# Antibody variants against a Sphingobium DUF6894 protein

Our target was a DUF6894 domain-containing protein from Sphingobium sp. EP60837.

Target sequence: MPNGALCGWRLPIPKFNINIRTQSRISDTVPVHSDDHTALRIELARFVGELLKDHADLIWVDEDWQIDVSDETGLILYVLNITAMKTAATASIP

Starting Fv, numbered sequentially along each chain: VH: EVQLVESGGGLVKPGGSLRLSCAASGYEFDYHRIHWVRQAPGKGLEWIGYIYPGFETKHYNEKFKTRFTISVDKAKNSAYLQMNSLRAEDTAVYYCTRGKILGYALDYWGQGTLVTVSS VL: DIQMTQSPSSLSASVGDRVTITCRASEDIGTNLAWYQQKPGKVPKLLIYDASNLQTGVPSRFSGTGSGTDYTLTISSLQPEDVATYFCQQNKGDPFTFGQGTKLEIK

In silico complex, binder last:
């Protein structure tokens, strides 16, 4: 046996939830596993990019989005906020 | 262009197993759920479950959970439906479909693959 | 399971008619409802998501309304290519369930 007791042993990969919330809709929770927080943050950013791409018309109707990552206990670890607004210059344009 | 192509359907005897494949292209595979839905001949649609490929998280209609397994191969942009202990009532066209990122509406559908379970 | 009941099961209408198809959920699903069109011999196609949002590429004669338990798909001016079976689907509760379908014919 190679250095014995650790052959075949694996540590559990930590679980997290990606939570998506918009002004008008409390939406999905996506369970994820990761053991690398730097990779998790980068992947969260990529997920948010694809979310915006897929729902580009919605951000101008439902103008505040919060995407966060929480652990199994519900503790929020990372938050990305997206906000769209029209300024006074365009307030009268539909 | 978004495309989903199913394969692997065919004739199988009761009690048998079959693995269906779904090849996806034209979009970022990891970020959209892939769902499996079936349609028995002349009947309505029945949702089987989904997988979220980026994190490989799965969710099943409890009706199928003991016999059907959904998986992905991210390197091949492909999803799979493993069906075991097949019965005559499992005869249907099986579709893979893509979910919108927000919510669960099914915005792109494959052509379907026919599974026939018969002696 | 959340049951989805469509009405009518089938209907015939003339080109140019306004057509309505209804869908009722057995419990409150909010706006978590989609409509699909399945033309004869073809695969389903998404028409409406979140009860009222028109999917990209779908003609503007299609619209959806409703929230809670009662939903309506409307075709404002029926065209020959709209011959199909229409399905609603709830996606609030597990398992996601479809209505039994409404078969639309031209006559």
């Amino acid at each position: 046996m190679p250095n014995g007791a650790l052959c075949g042993w694996r540590l559990p990969i930590p679980k997290f939830n990606i939570n998506i919330r918009t002004q008008s809709r409390i939406s999905d929770t996506v369970p994820v596993h990761s053991d690398d927080h730097t990779a998790l943050r980068i992947e969260l950013a990529r997920f948010v990019g694809e979310l915006l791409k897929d729902h580009a018309d919605l951000i101008w109707v439902d103008e505040d989005w919060q995407i966060d990552v929480s652990d199994e206990t519900g503790l929020i670890l990372y938050v990305l906020n997206i906000t769209a607004m029209k300024t006074a210059a365009t307030a009268s344009i539909p | 262009e978004v495309q989903l192509v199913e394969s692997g359907g065919g004739l199988v005897k009761p009690g048998g197993s079959l693995r269906l494949s779904c090849a996806a292209s034209g979009y970022e595979f990891d970020y959209h759920r892939i769902h499996w839905v079936r349609q028995a001949p002349g009947k309505g649609l029945e949702w089987i479950g989904y997988i979220y490929p980026g994190f490989e998280t799965k969710h099943y209609n409890e009706k199928f959970k003991t016999r059907f397994t959904i998986s992905v191969d991210k390197a091949k942009n492909s999803a799979y439906l493993q069906m075991n202990s097949l019965r005559a009532e499992d005869t249907a066209v099986y579709y893979c479909t893509r979910g919108k990122i927000l919510g669960y509406a099914l915005d792109y559908w494959g052509q379907g693959t026919l599974v026939t379970v018969s002696s | 399971d959340i049951q989805m009941t469509q009405s009518p099961s089938s209907l015939s209408a003339s080109v140019g008619d306004r057509v309505t198809i209804t869908c009722r959920a057995s419990e409150d699903i909010g706006t978590n409802l989609a409509w699909y069109q399945q033309k004869p011999g073809k695969v389903p196609k998404l028409l409406i998501y979140d009860a009222s949002n028109l999917q990209t590429g779908v003609p503007s004669r299609f619209s959806g309304t409703g929230s809670g338990t009662d939903y309506t798909l409307t075709i404002s001016s029926l065209q020959p290519e709209d011959v199909a079976t229409y399905f609603c689907q709830q996606n609030k509760g597990d398992p996601f369930t479809f209505g039994q379908g409404t078969k639309l014919e031209i006559k």

All the structures and binding effects we will discuss were computed, and none was measured.

## 1. VH Tyr104Phe

We began with VH Tyr104Phe, which ranked about level with the starting design. Losing the hydroxyl cost this CDR-H3 residue its hydrogen bond to target Asp28, while VH Leu102 gained contact with target Ile20. The bond looked dispensable, but the start remained the running best.

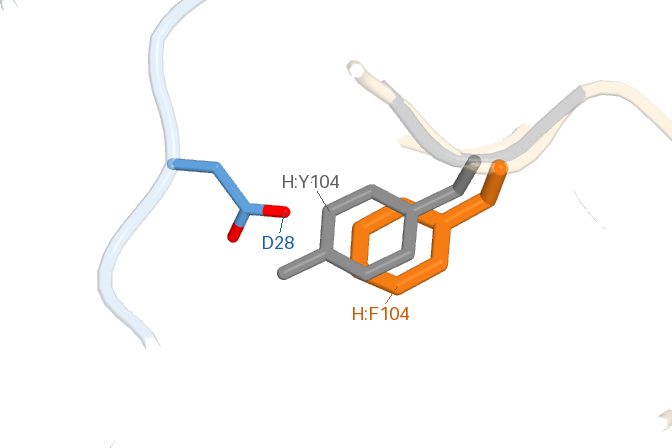
VH Tyr104Phe beside target Asp28, with old side chains gray, new ones orange and target residues blue. In every panel, a dashed line is a polar contact in that particular model; the text counts only contacts that most of the models share.

## 2. VH Tyr52Leu

VH Tyr52Leu was predicted to improve binding and became the running best. Both side chains rested against Val30 on a target strand, but now the CDR-H2 neighbor Phe55 also reached target Phe47. The smaller leucine may have let the loop settle onto this hydrophobic surface.

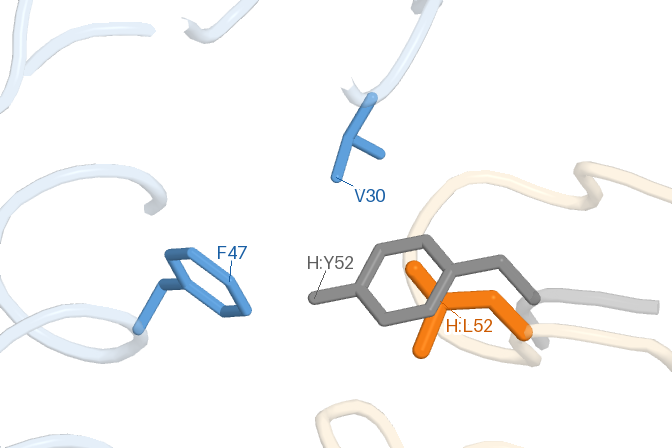
VH Tyr52Leu with target Val30 and Phe47.

## 3. VH Tyr31Gly/Leu102Phe/Gly103Asp

VH Tyr31Gly/Leu102Phe/Gly103Asp ranked far lower, with no reliable binding pose. Consider what was replaced. In CDR-H1, Tyr31 had hydrogen-bonded to Glu43 and lain along the target helix, while Leu102 had touched target Ile20 and His55. Removing one ring, adding another and introducing a charge could each have contributed.

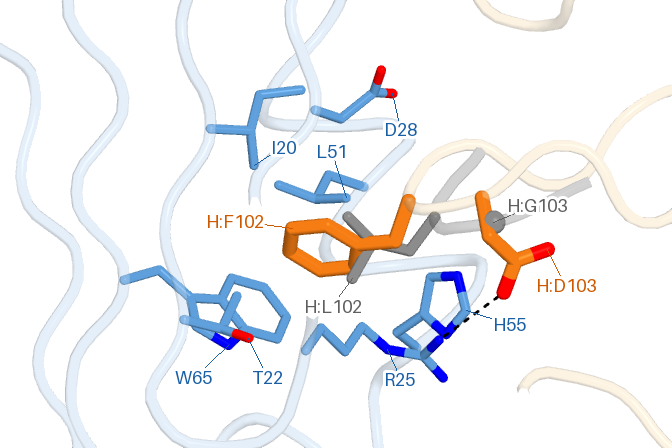
VH Leu102Phe/Gly103Asp among target Ile20, Arg25, Asp28, Leu51 and His55.

## 4. VH Asp30Asn/Tyr104Phe

For VH Asp30Asn/Tyr104Phe, the predicted effect was positive, and we carried both forward. Asp30 had sat near target Glu43, negative beside negative; neutral asparagine made no lasting contact. Phe104 again gave up its hydrogen bond, and VH Thr57 gained contact with target Val30. Since Tyr104Phe had been neutral earlier, relief of repulsion is the likelier explanation, though Asp30Asn was never tested alone.

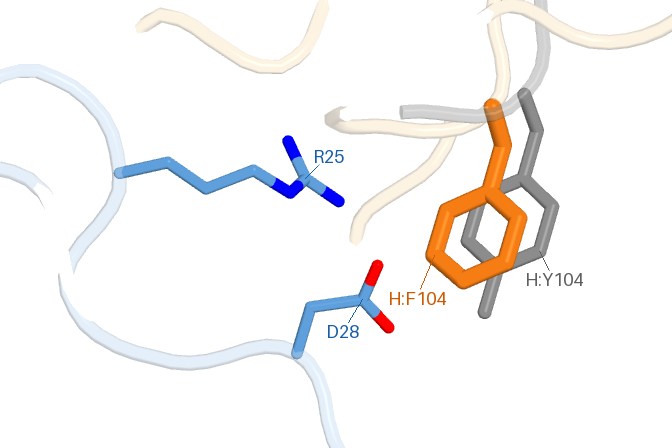
VH Tyr104Phe near target Arg25 and Asp28.

## 5. VH Phe104Tyr/VL Asp94Glu

VH Phe104Tyr/VL Asp94Glu ranked lower than the running best. Tyrosine recovered the hydrogen bond to target Asp28, but VH Thr57 lost target Val30. VL position 94, in CDR-L3, had no steady contact with either side chain. These contacts offer no clear explanation.

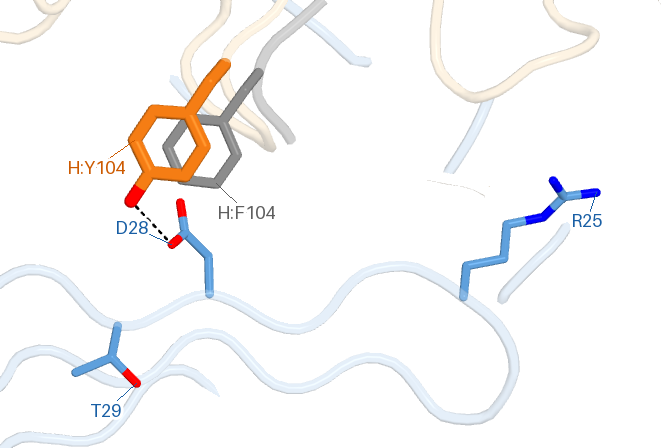
VH Phe104Tyr with target Arg25, Asp28 and Thr29.

## 6. VH Gly54Leu/Thr57Ser

Next came VH Gly54Leu/Thr57Ser, predicted to impair binding. Leu54 only grazed the target helix, and Ser57 lost threonine's contact with target Val30 and its hydrogen bond to the Pro31 backbone. VH Tyr31 and Phe55 also lost packing against the helix. Replacing a flexible glycine with bulk may have displaced CDR-H2.

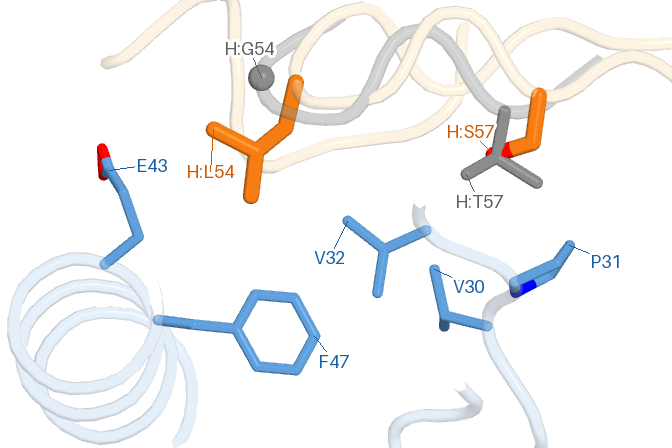
VH Gly54Leu/Thr57Ser with target Val30, Pro31, Glu43 and Phe47.

## 7. VH Phe55Tyr/Leu102His

The predicted effect of VH Phe55Tyr/Leu102His was strongly negative, and the complex could not be modelled confidently. Phe55 had nestled among target Ile18, Val32, Glu43 and Phe47, and Leu102 against Leu51 and His55. Both changes put polar groups into largely hydrophobic surroundings, where shedding water was probably costly.

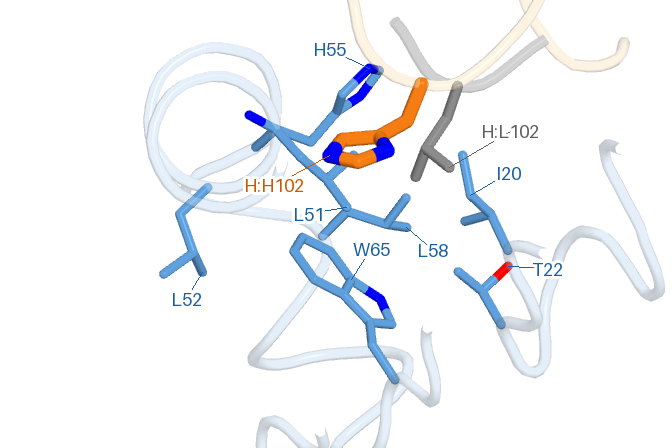
VH Leu102His, laid onto the earlier design's pose, near target Ile20, Leu51 and His55.

## 8. VH Thr57Trp/Leu102Asn

With VH Thr57Trp/Leu102Asn, the design ranked much lower and had no dependable pose. Tryptophan may have been too large for threonine's place against the target strand, and asparagine too polar beside target Leu51. We cannot separate the two.

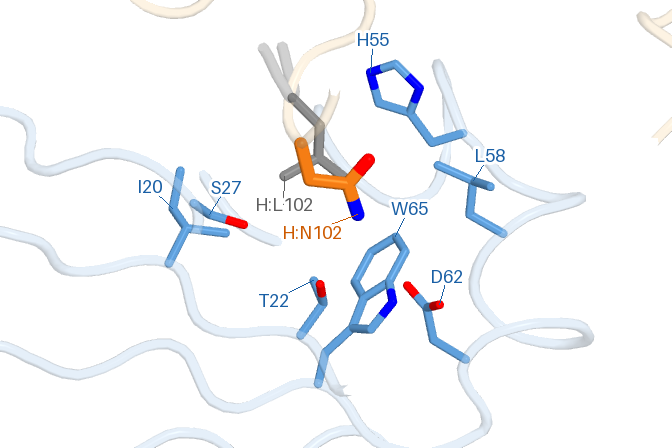
VH Leu102Asn near target Ile20, Thr22, Ser27 and His55.

## 9. VH Tyr31Asp/Asp107Leu/VL Asn32Thr

VH Tyr31Asp/Asp107Leu/VL Asn32Thr was predicted to impair binding. Asp31 traded tyrosine's hydrogen bond for a negative charge near target Glu43 and Glu50, and VL Thr32 lost asparagine's bond to target Arg25. Leu107 did remove an acid from beside target Asp54, but any benefit was apparently outweighed.

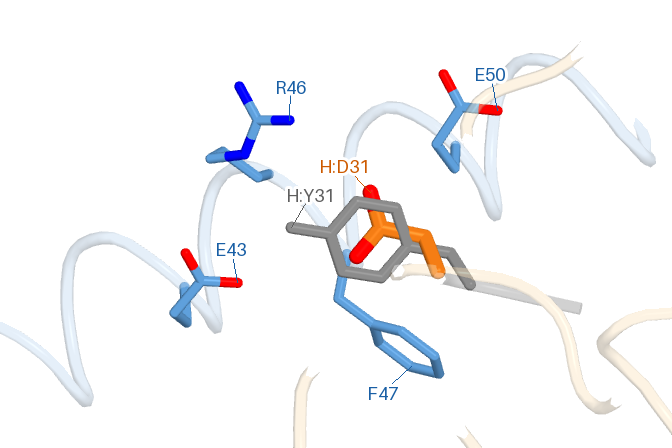
VH Tyr31Asp facing target Glu43, Arg46, Phe47 and Glu50.

## 10. VH Thr57Ser/Phe104Tyr

VH Thr57Ser/Phe104Tyr made essentially no difference to the ranking, so the running best stood. Serine loosened the hold on target Val30 and Pro31, while tyrosine restored the hydrogen bond to Asp28. The effects may have cancelled, or both may have been small.

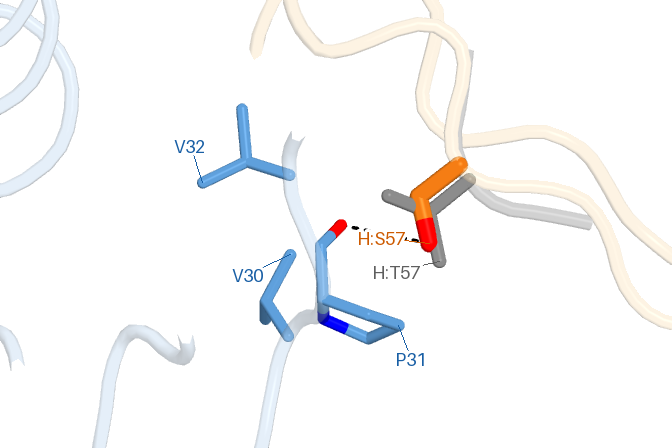
VH Thr57Ser beside target Val30, Pro31 and Val32.

## 11. VH Tyr31His

On its own, VH Tyr31His ranked lower. Notice that histidine kept the hydrogen bond to target Glu43 and still touched Arg46, Phe47 and Glu50, losing only the packing against Glu43. That suggests tyrosine's larger ring mattered beyond its hydrogen bond.

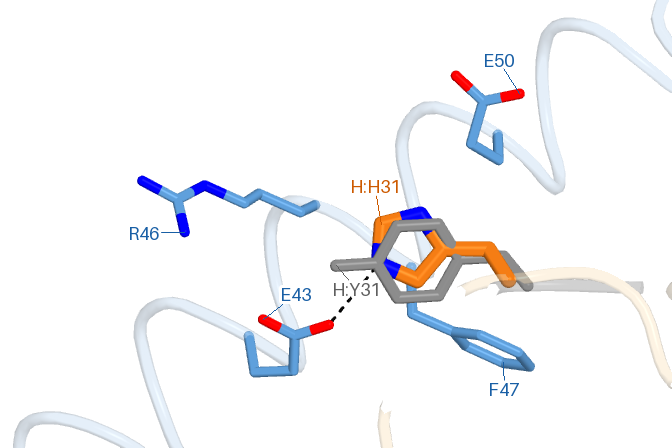
VH Tyr31His with target Glu43, Arg46, Phe47 and Glu50.

## 12. VH Ile101Leu/Phe104His

The predicted effect of VH Ile101Leu/Phe104His was neutral, and neither change was kept. Leucine covered the same target residues as isoleucine, Phe47, Glu50, Leu51 and Asp54, though a backbone hydrogen bond to Asp54 disappeared and VH His32 gained one to target Glu50. His104, like phenylalanine, merely brushed the target. Similar hydrophobic bulk seemed sufficient at 101.

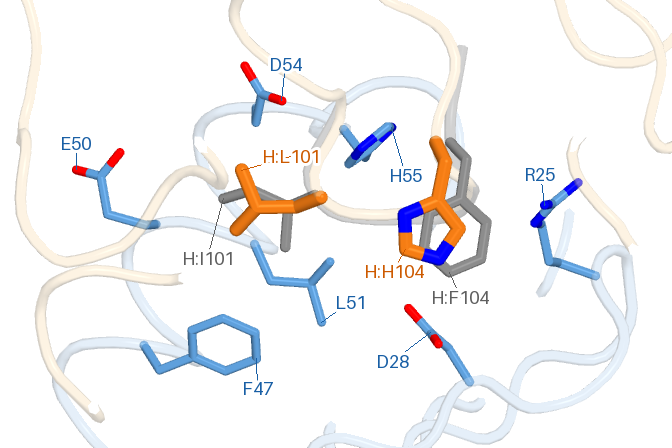
VH Ile101Leu/Phe104His with target Asp28, Phe47, Leu51 and Asp54.

## 13. VH Tyr31Arg

VH Tyr31Arg was predicted to impair binding severely, leaving no trustworthy pose. You might expect arginine to suit target Glu43 and Glu50, but this site also includes Arg46 and Phe47. A flexible, charged chain was probably a poor substitute for a flat aromatic ring.

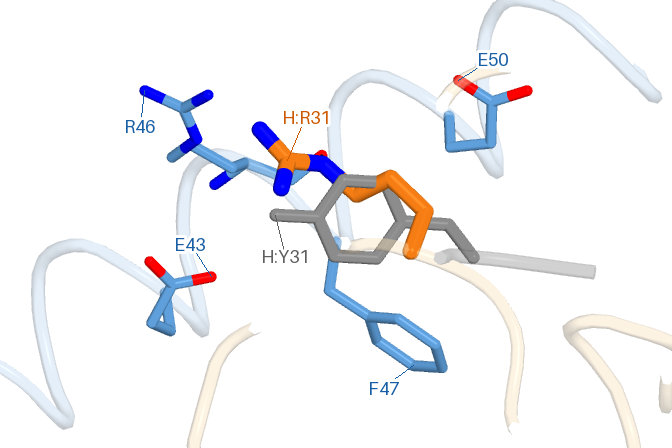
VH Tyr31Arg facing target Glu43, Arg46, Phe47 and Glu50.

## 14. VH Leu102Ile/Phe104Trp

Then VH Leu102Ile/Phe104Trp ranked lower. Isoleucine kept leucine's contacts and added target Arg25, while tryptophan hardly engaged. Despite new hydrogen bonds elsewhere, VH Arg33 lost its salt bridge to target Asp28, and VH Leu52 and Phe55 lost target Val30 and Phe47, respectively. The altered CDR-H3 may have shifted the whole fit.

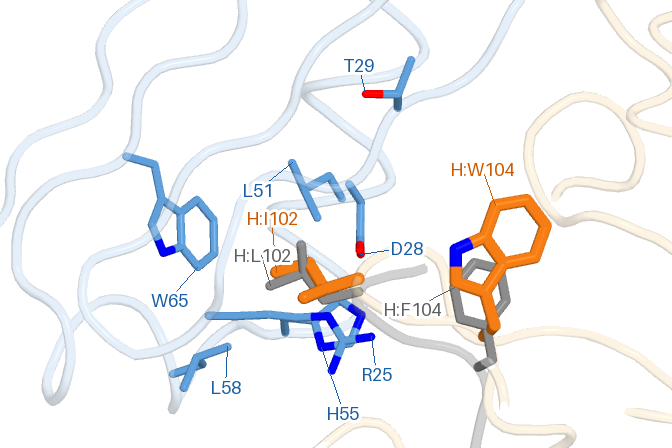
VH Leu102Ile/Phe104Trp with target Arg25, Asp28, Leu51 and His55.

## 15. VH Thr57Ser/Arg98Tyr

VH Thr57Ser/Arg98Tyr ranked higher and became the running best. Serine gave up threonine's packing but kept the hydrogen bond to the target's Pro31 backbone. Arg98, originally salt-bridged to target Asp54, had by now almost lost touch, and Tyr98 made no steady contact. However, VH Lys100 now lay against Asp54, and VH Asp107 no longer sat close to it. The gain may therefore have been indirect, from a better arrangement of charges.

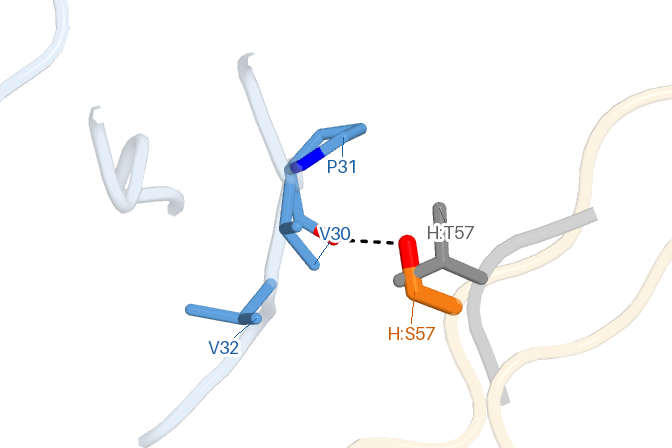
VH Thr57Ser with target Val30, Pro31 and Val32.

## 16. VH Gly103Ser/Phe104Tyr/Ala105Tyr

VH Gly103Ser/Phe104Tyr/Ala105Tyr was predicted to improve binding, and all three changes were kept. Tyr104 packed against target Asp28 and hydrogen-bonded to it, while positions 103 and 105 still made no stable contact. VH Leu102 left target His55 for Asp28 and Phe47. Restoring Tyr104 had brought no gain in earlier combinations, so its neighbors may have helped by reshaping CDR-H3.

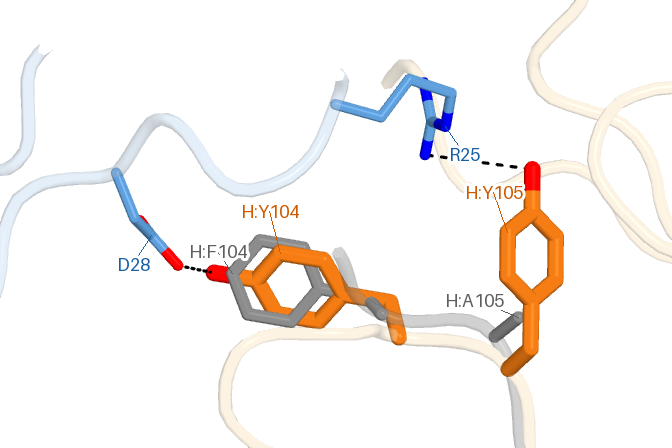
VH Phe104Tyr/Ala105Tyr near target Arg25 and Asp28.

## What this target wants from a binder

Variant 16 was the overall best and ranked far higher than the start, with a confidently predicted interface. It carried VH Asp30Asn/Tyr52Leu/Thr57Ser/Arg98Tyr/Gly103Ser/Ala105Tyr and an unchanged VL.

Final sequence: VH: EVQLVESGGGLVKPGGSLRLSCAASGYEFNYHRIHWVRQAPGKGLEWIGYILPGFESKHYNEKFKTRFTISVDKAKNSAYLQMNSLRAEDTAVYYCTYGKILSYYLDYWGQGTLVTVSS VL: DIQMTQSPSSLSASVGDRVTITCRASEDIGTNLAWYQQKPGKVPKLLIYDASNLQTGVPSRFSGTGSGTDYTLTISSLQPEDVATYFCQQNKGDPFTFGQGTKLEIK

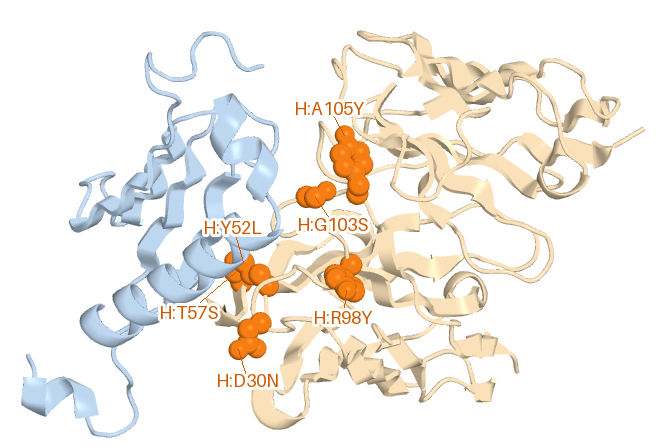
The final complex, with the target pale blue, the binder pale orange and side chains that differ from the start as orange spheres.

So what did the predictions favor? At the center, they favored hydrophobic side chains around target Phe47: phenylalanine at VH 55, isoleucine or leucine at VH 101, and leucine at VH 102. Tyrosine at VH 31 covered the helix and bonded to target Glu43, and leucine at VH 52 suited target Val30.

Around that core, the best design paired VH Arg33 with target Asp28, VH Lys100 with Asp54, and VL Asp50 with Arg25. A small hydroxyl-bearing residue at VH 57 reached the target's Pro31 backbone, while VH 104 tolerated tyrosine, phenylalanine or histidine.

The predictions argued most directly against replacing VH Tyr31. Combined changes also cautioned against polar groups at VH 55 and 102, bulk at VH 54 and 57, and acids at VH 30 or 31, facing the target's acidic helix.